# Substitutions in a nanobody against a DUF2218 protein

A tryptophan on a β-strand marks this site on the DUF2218 domain-containing protein from Hyphomicrobiales, next to a helix rich in charged side chains. The binder is a nanobody. Every structure here is modelled, and every gain, loss or tie is a computational estimate.

Target: MPVSEARIQSEYAQRYVGQLCKHFQHKLPVEYRAGTPTATGHITFEFGSCDLVGEDEILTMRAVAETEDDLRRLEDVLARHLERFAFRDNPPIVWADAA

Starting nanobody: DVQLVESGGGLVQAGGSLRLSCAASGFTLSDYVMYWGRQAPGKGREWVSGIVADSNQAAYASSVKGRFTISRDNAKNTLYLQMNNLKPEDTALYYCVKGSSGNYISLRGFGPDDYWGQGTQVTVSS

The two are predicted to dock like this:
């Protein structure tokens, strides 16, 4: 299955995991564990899923989908929502192959 | 002013290798996301690979991952695609594509206003 990963430097990494998870939990299956030093999330979309980890001032999002088109759709959804939350630091968001 | 000139295509037997080059002019290649795309006869354009501006982060279509490597040489303002273990299914016209710059970047797929080169033909025989 196609996989994409974004590693985002932000002092608000744990907060962003929470904001993304809380936003989607009304509409989609979400598992969310708040915490310091580590916050984690898992969001299940109809067309794929995403794991989220906020730790050490890095937000890691790992997206998985059945097709490249669905994966791109998932990347766009997650990035557009993160951009709205990330007004304080506006970190660069780059989706690439997982390391 | 913007130009992308692809080269390095040709006829190769299955299992063989080719290295495609894309000479860019009119812009600094490392300031933009760059892609390789391809179009097989009778099919739509397919995203193959992308590389981020000013780093080594890349993404690959699942059909080529492990066989193809995207890279660039900033001194020569040139993008490359190393293609190993070629298959007949890789037969296509291969395009160099200049993507966007900006705060959000996806390496998968093309934008509507991306700039495309003329293409170089790769033909893989059985």
């Amino acid at each position: 299955m196609p996989v994409s990963e974004a590693r985002i430097q932000s002092e608000y990494a744990q907060r962003y995991v929470g904001q993304l998870c809380k936003h989607f939990q009304h509409k989609l299956p979400v598992e969310y564990r708040a915490g310091t030093p580590t916050a984690t999330g898992h969001i299940t979309f109809e067309f794929g899923s995403c794991d989220l980890v906020g730790e050490d001032e890095i937000l890691t999002m790992r997206a998985v989908a059945e097709t490249e088109d669905d994966l791109r759709r998932l990347e766009d959804v997650l990035a557009r929502h993160l951009e709205r939350f990330a007004f304080r630091d506006n970190p660069p968001i780059v989706w690439a192959d997982a390391a | 002013d913007v130009q992308l000139v692809e080269s390095g295509g040709g006829l190769v037997q299955a299992g063989g290798s080719l290295r495609l080059s894309c000479a860019a002019s009119g812009f600094t290649l490392s300031d933009y996301v760059m892609y390789w795309g391809r179009q097989a006869p009778g099919k739509g354009r397919e995203w193959v690979s992308g590389i981020v501006a000013d780093s080594n982060q890349a993404a690959y279509a699942s059909s080529v991952k492990g066989r193809f490597t995207i890279s660039r040489d900033n001194a020569k303002n040139t993008l490359y695609l190393q293609m190993n273990n070629l298959k007949p299914e890789d037969t296509a016209l291969y395009y160099c594509v200049k993507g966007s710059s900006g705060n959000y970047i996806s390496l998968r797929g093309f934008g509507p206003d991306d700039y495309w080169g003329q293409g170089t033909q790769v033909t893989v025989s059985s």

Numbering is sequential along each chain, not an antibody scheme. All substitutions are in the binder, and the positions discussed from 100 upward form its CDR3. Contact partners belong to the target, including that tryptophan, W95. Initially, CDR3 pairs backbone to backbone with target I93 and W95 and reaches across to the helix.

## Step 1: Y104L + L107I

Y104 hydrogen-bonds to target D76 and packs against D76, A79, I93 and W95. L107 pairs with W95's backbone and touches A96. The variant comes out behind in the prediction, with no reliable pose to show which substitution is responsible.

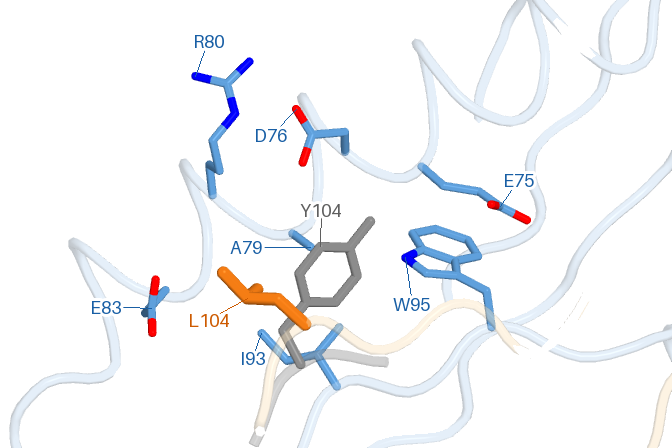
Y104L near target D76, I93 and W95, with the old side chain gray, the new one orange and target residues blue. The close-ups each come from a single predicted structure, whose polar contacts are dashed; only those that persist from model to model count as bonds in the text.

## Step 2: L107G + R108K

L107 lies on the target strand, while R108 forms salt bridges to E68 and D97 and hydrogen-bonds to V3's backbone. Again the prediction puts the variant behind, without a trustworthy pose. Glycine may loosen the strand pairing, or lysine may lack arginine's reach.

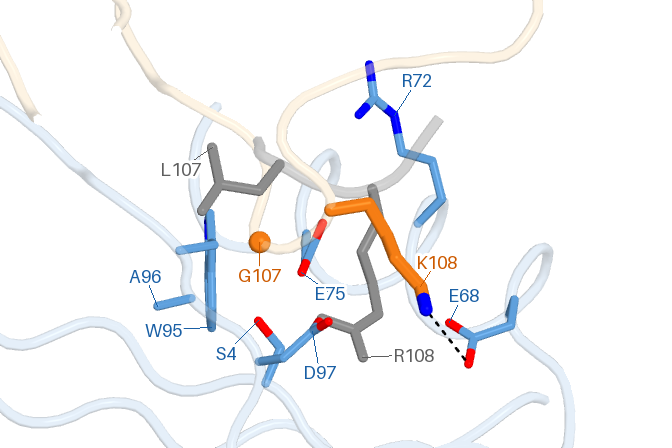
R108K and L107G near target E68, W95, A96 and D97.

## Step 3: Q57V + Y104S + G111S

Q57 in CDR2 grazes target A96, Y104 lies between helix and strand, and G111 has no stable contact. This combination comes out ahead and becomes the running best.

V57 packs on target P92, S111 rests on R72, and S104 touches I93 and hydrogen-bonds to W95. The pose shifts: binder V52, A58 and Y60 release V94 and D97, while N103 reaches E83 and L107 gains V94. The small serine may let CDR3 settle differently, but no substitution is isolated.

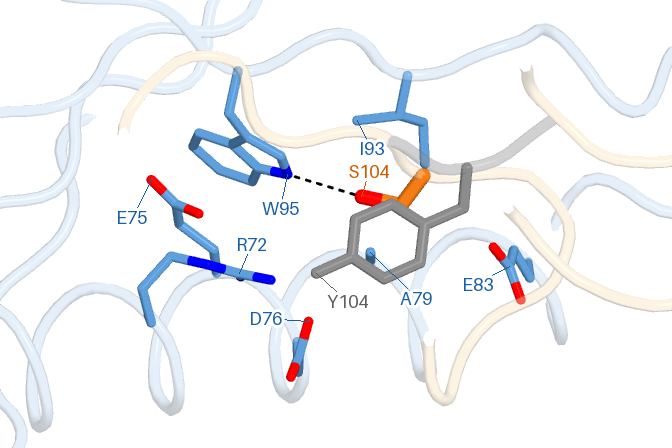
Y104S among target D76, A79, I93 and W95.

## Step 4: S106N + R108V

S106 packs on target R72 and hydrogen-bonds to E75, and R108 bridges E68 and D97. The pair falls far behind in the prediction and yields no dependable pose. Valine cannot form salt bridges, a plausible cause, though asparagine may contribute.

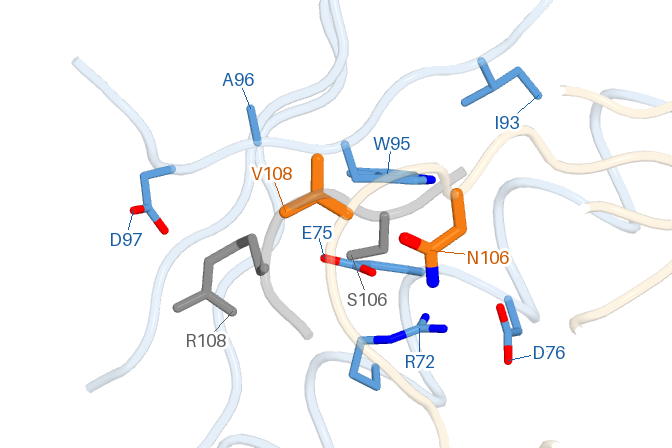
R108V and S106N, overlaid on the earlier design's pose, near target R72, E75 and D97.

## Step 5: L107Y

L107 now covers target V94 and A96. Tyrosine comes out behind. It keeps the backbone pairing with W95 but loses that packing, and R108 trades A96 for L71. The ring may be too bulky beside R108.

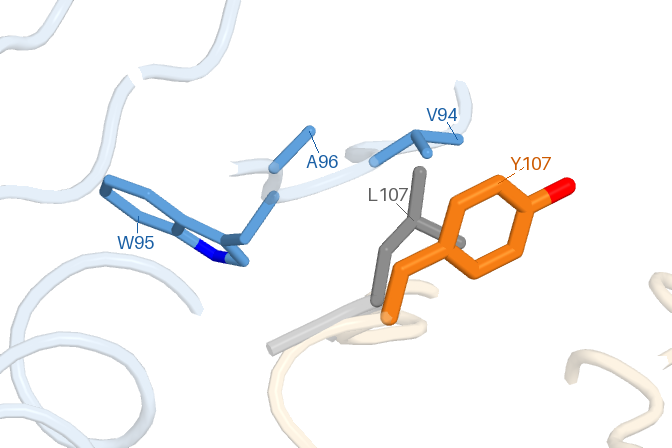
L107Y beside target V94, W95 and A96.

## Step 6: S100T + S101T

These serines only brush target D76 and E83, respectively. The threonines come out far ahead in the prediction and join the running best.

T100 hydrogen-bonds to D76 and R80, and T101 packs against both. G102 gains a backbone hydrogen bond to E83 and N103 packs on P92, although D114 now sits near the like-charged D76. Threonine keeps the hydroxyl and adds a methyl group, which probably improves packing and steadies the loop against the helix.

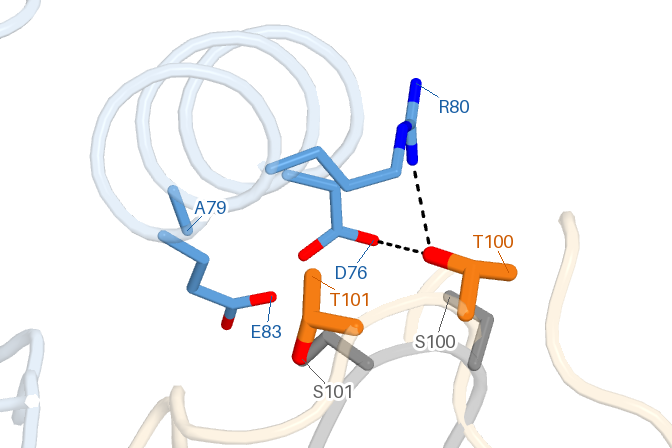
S100T and S101T facing target D76, R80 and E83.

## Step 7: N103R + I105L + S106A

N103 hydrogen-bonds to target N90 and the backbones of N90 and P91. I105 pairs with I93 and W95, and S106 contacts R72 and E75. The prediction leaves this trio far behind.

L105 preserves the pairing, but R103 loses the bonds to P91 and N90's side chain, A106 loses the E75 bond, and T100 releases R80. Short polar groups seem to fit these spots better.

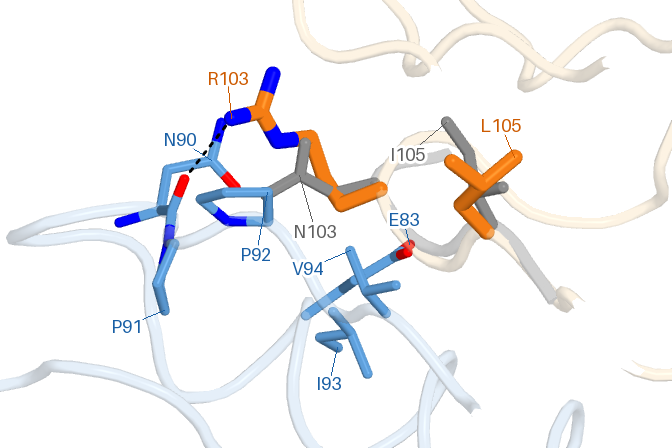
N103R and I105L along target N90, P91, P92 and I93.

## Step 8: L29F

L29, in CDR1, makes no lasting target contact. Phenylalanine comes out ahead and is carried forward. It makes no lasting contact either, so the interface does not explain the gain.

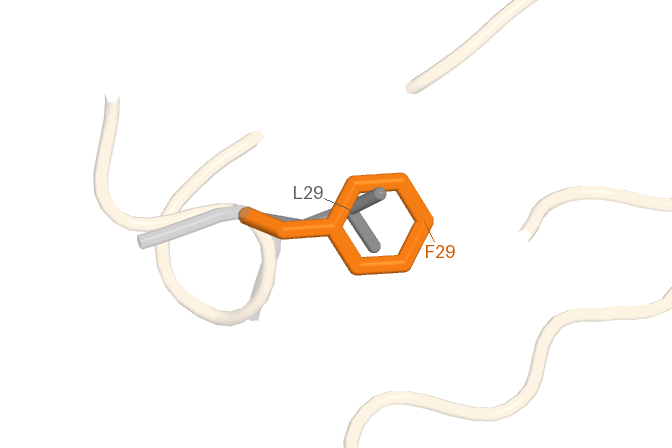
L29F, with no target residue close enough to draw.

## Step 9: D54G + N103L + S104T

D54 in CDR2 skims target N90, N103 bonds to the N90–P91 loop, and S104 bonds to W95. Together the substitutions land far behind in the prediction.

G54 loses contact, T104 exchanges W95 for A79 and E83, and R108 leaves L71. L103 keeps its backbone bonds to E83 and I93 but has no amide for the loop, a likely cost.

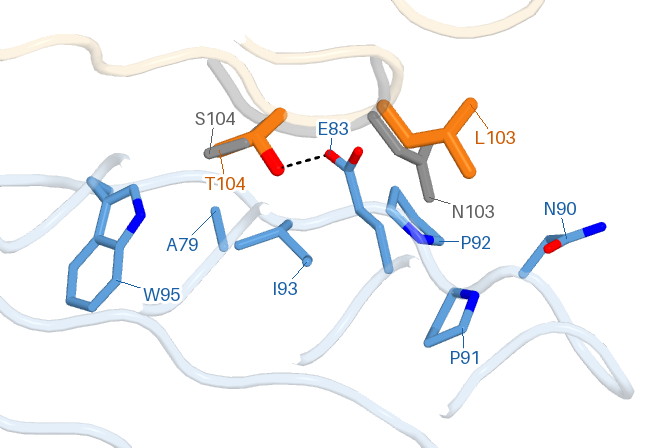
N103L and S104T near target E83, N90, I93 and W95.

## Step 10: V57F + I105V + P112Y

Binder V57 touches target P92, I105 pairs with the strand, and P112 packs on D69 and R73. The result is far behind the running best.

F57 adds V94 and V105 keeps the pairing, but Y112 loses contact. T100 and T101 also release D76, and G102 releases E83. Removing the rigid proline may reshape the loop.

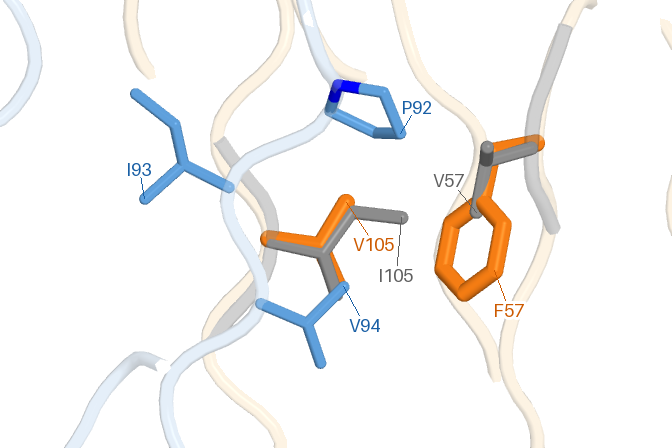
I105V and V57F beside target P92, I93 and V94.

## Step 11: D54Q + S111Y

Binder D54 is at the fringe of target N90, and S111 rests on R72. This variant is predicted to come out far behind.

Q54 makes no stable contact. Y111 packs on R72 and D76 and bonds to E75, but T101 loses D76, S106 loses R72 and N103 loses its E83 packing. The ring apparently gains contacts by displacing its neighbors.

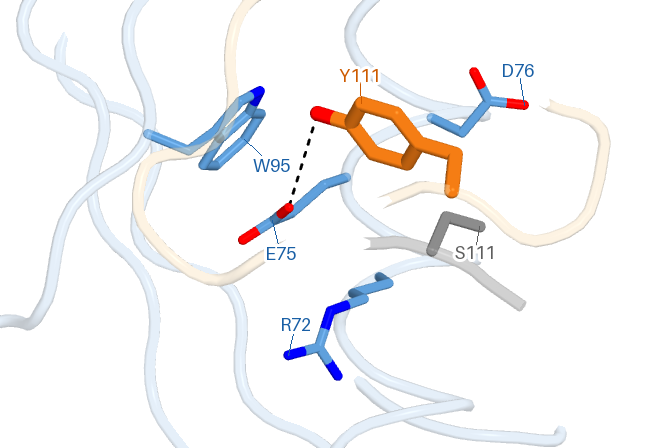
S111Y against target R72, E75 and D76.

## Step 12: D54N + G102A

Binder D54 brushes target N90, and G102 bonds to E83 through its backbone. The prediction comes out about level, so the running best stands. Both contacts persist, suggesting that these modest changes are tolerated.

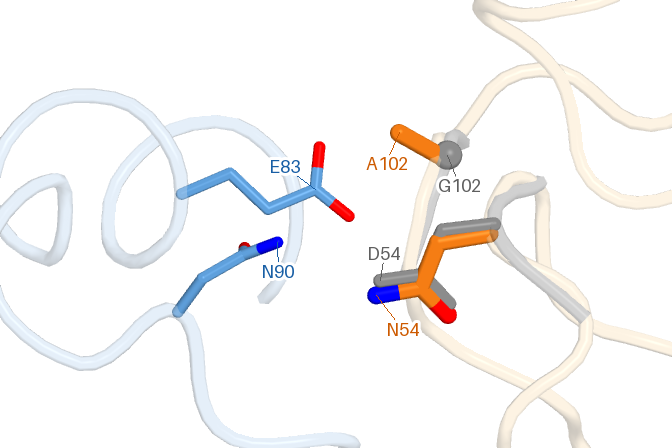
G102A and D54N near target E83 and N90.

## Step 13: Y35N + L107I + D113E

Y35 in CDR1 grazes target R72, L107 covers V94 and A96, and D113 forms a salt bridge with R73. The set finishes far behind.

N35 and E113 make no stable contact, I107 loses V94, and positions 100–102 lose their hold on D76 and E83. Glutamate keeps the charge, so the broken bridge may reflect its length or a shifted loop.

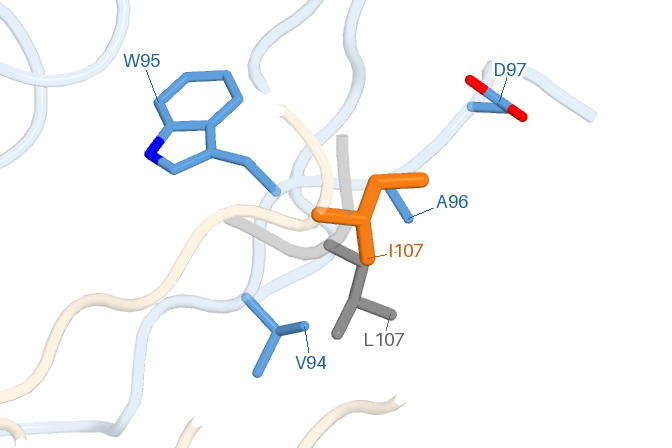
L107I beside target V94, W95 and A96.

## Step 14: L107E + D114S

L107 packs on the target strand, and D114 sits near the like-charged D76. In the prediction, the pair comes out behind.

S114 removes that repulsion, but E107 loses V94, and positions 100–102 again release D76 and E83. A carboxylate probably suits the nonpolar patch poorly.

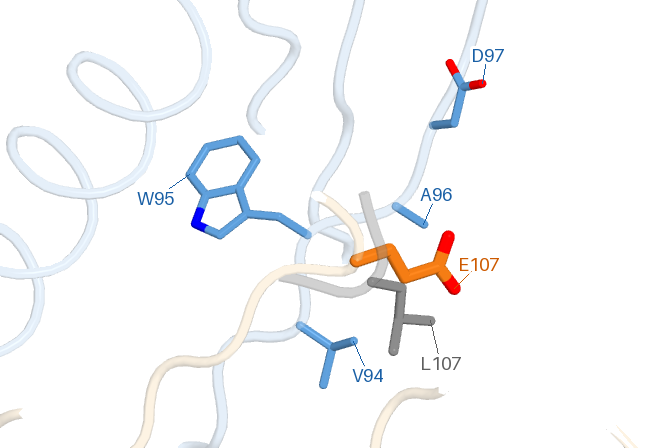
L107E near target V94, A96 and D97.

## Step 15: L107Y

L107 still covers target V94 and A96, now with T100, T101 and binder F29 in place. Tyrosine comes out far behind. This time it keeps the packing, but R108 loses A96 and a salt bridge to E75. Disturbance of R108 is common to both tyrosine variants and is the likelier explanation.

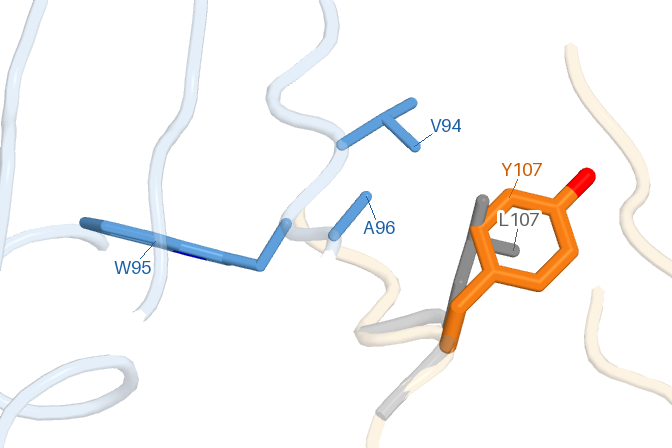
L107Y alongside target V94, W95 and A96.

## Step 16: S104E + L107E

S104 touches target I93 and W95, and L107 spans V94 and A96. The prediction puts the two glutamates far behind.

E104 packs more widely and still bonds to W95, but brings negative charge close to E75 and D76, where repulsion is likely. E107 loses A96, and R108 leaves L71.

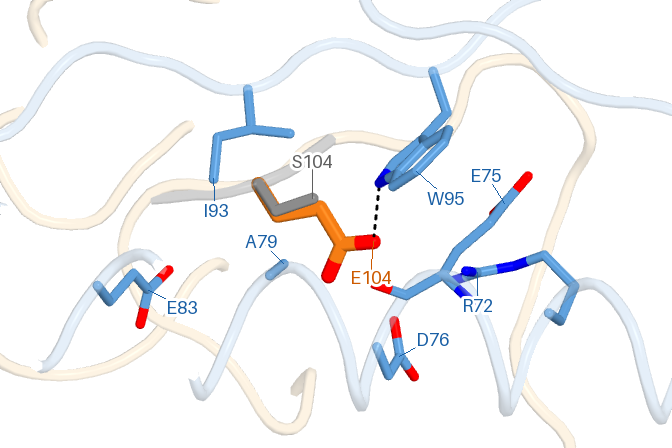
S104E among target E75, D76, I93 and W95.

## Step 17: F110P + D114S

F110 lightly touches target R72, and D114 neighbors D76. This pair comes out far behind in the prediction.

P110 still only grazes R72 and S114 has no stable contact, while positions 100–102 lose D76 and E83. Both D114S variants share that loss, so D114 may support the loop's shape, though neither isolates it.

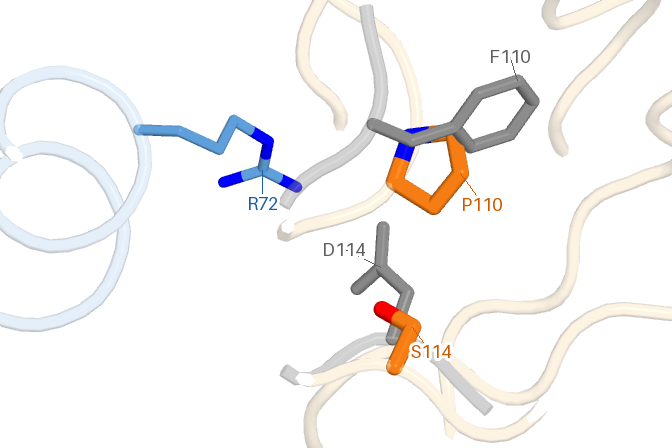
D114S and F110P near target R72.

## What this target wants from a binder

The overall best is the step 8 design, far ahead of the start in the prediction and with a confidently modelled interface. It carries L29F + Q57V + S100T + S101T + Y104S + G111S.

Final nanobody: DVQLVESGGGLVQAGGSLRLSCAASGFTFSDYVMYWGRQAPGKGREWVSGIVADSNVAAYASSVKGRFTISRDNAKNTLYLQMNNLKPEDTALYYCVKGTTGNSISLRGFSPDDYWGQGTQVTVSS

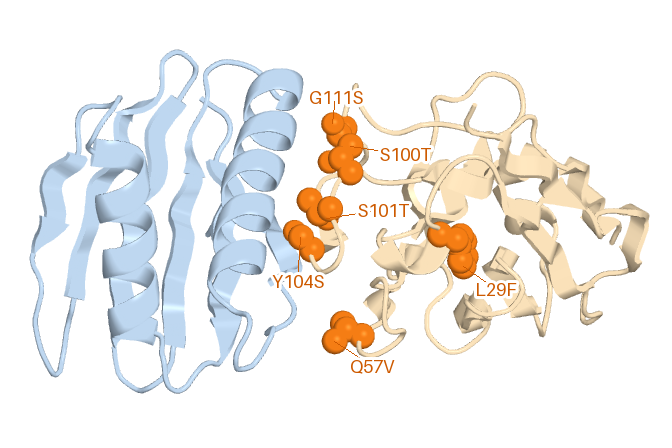
The final complex, with the target pale blue, the binder pale orange and side chains that differ from the start as orange spheres.

The predictions favor a CDR3 that pairs with target I93 and W95 through positions 103, 105 and 107. They favor leucine at 107 over V94 and A96, and arginine at 108 reaching E68, E75 and D97.

Elsewhere they mostly favor compact polar side chains: threonines at 100 and 101 against D76, asparagine at 103 for the N90 loop, and serines at 104, 106 and 111 for W95, E75 and R72. P112 and D113 hold the helix around R73. Several of these preferences rest on combined substitutions.

The predictions argue against tyrosine at 107, probably also at 111, and against added acids at 104 or 107. Above all, they disfavor changes that disturb R108 or pull positions 100–102 off the helix, even when new contacts appear elsewhere.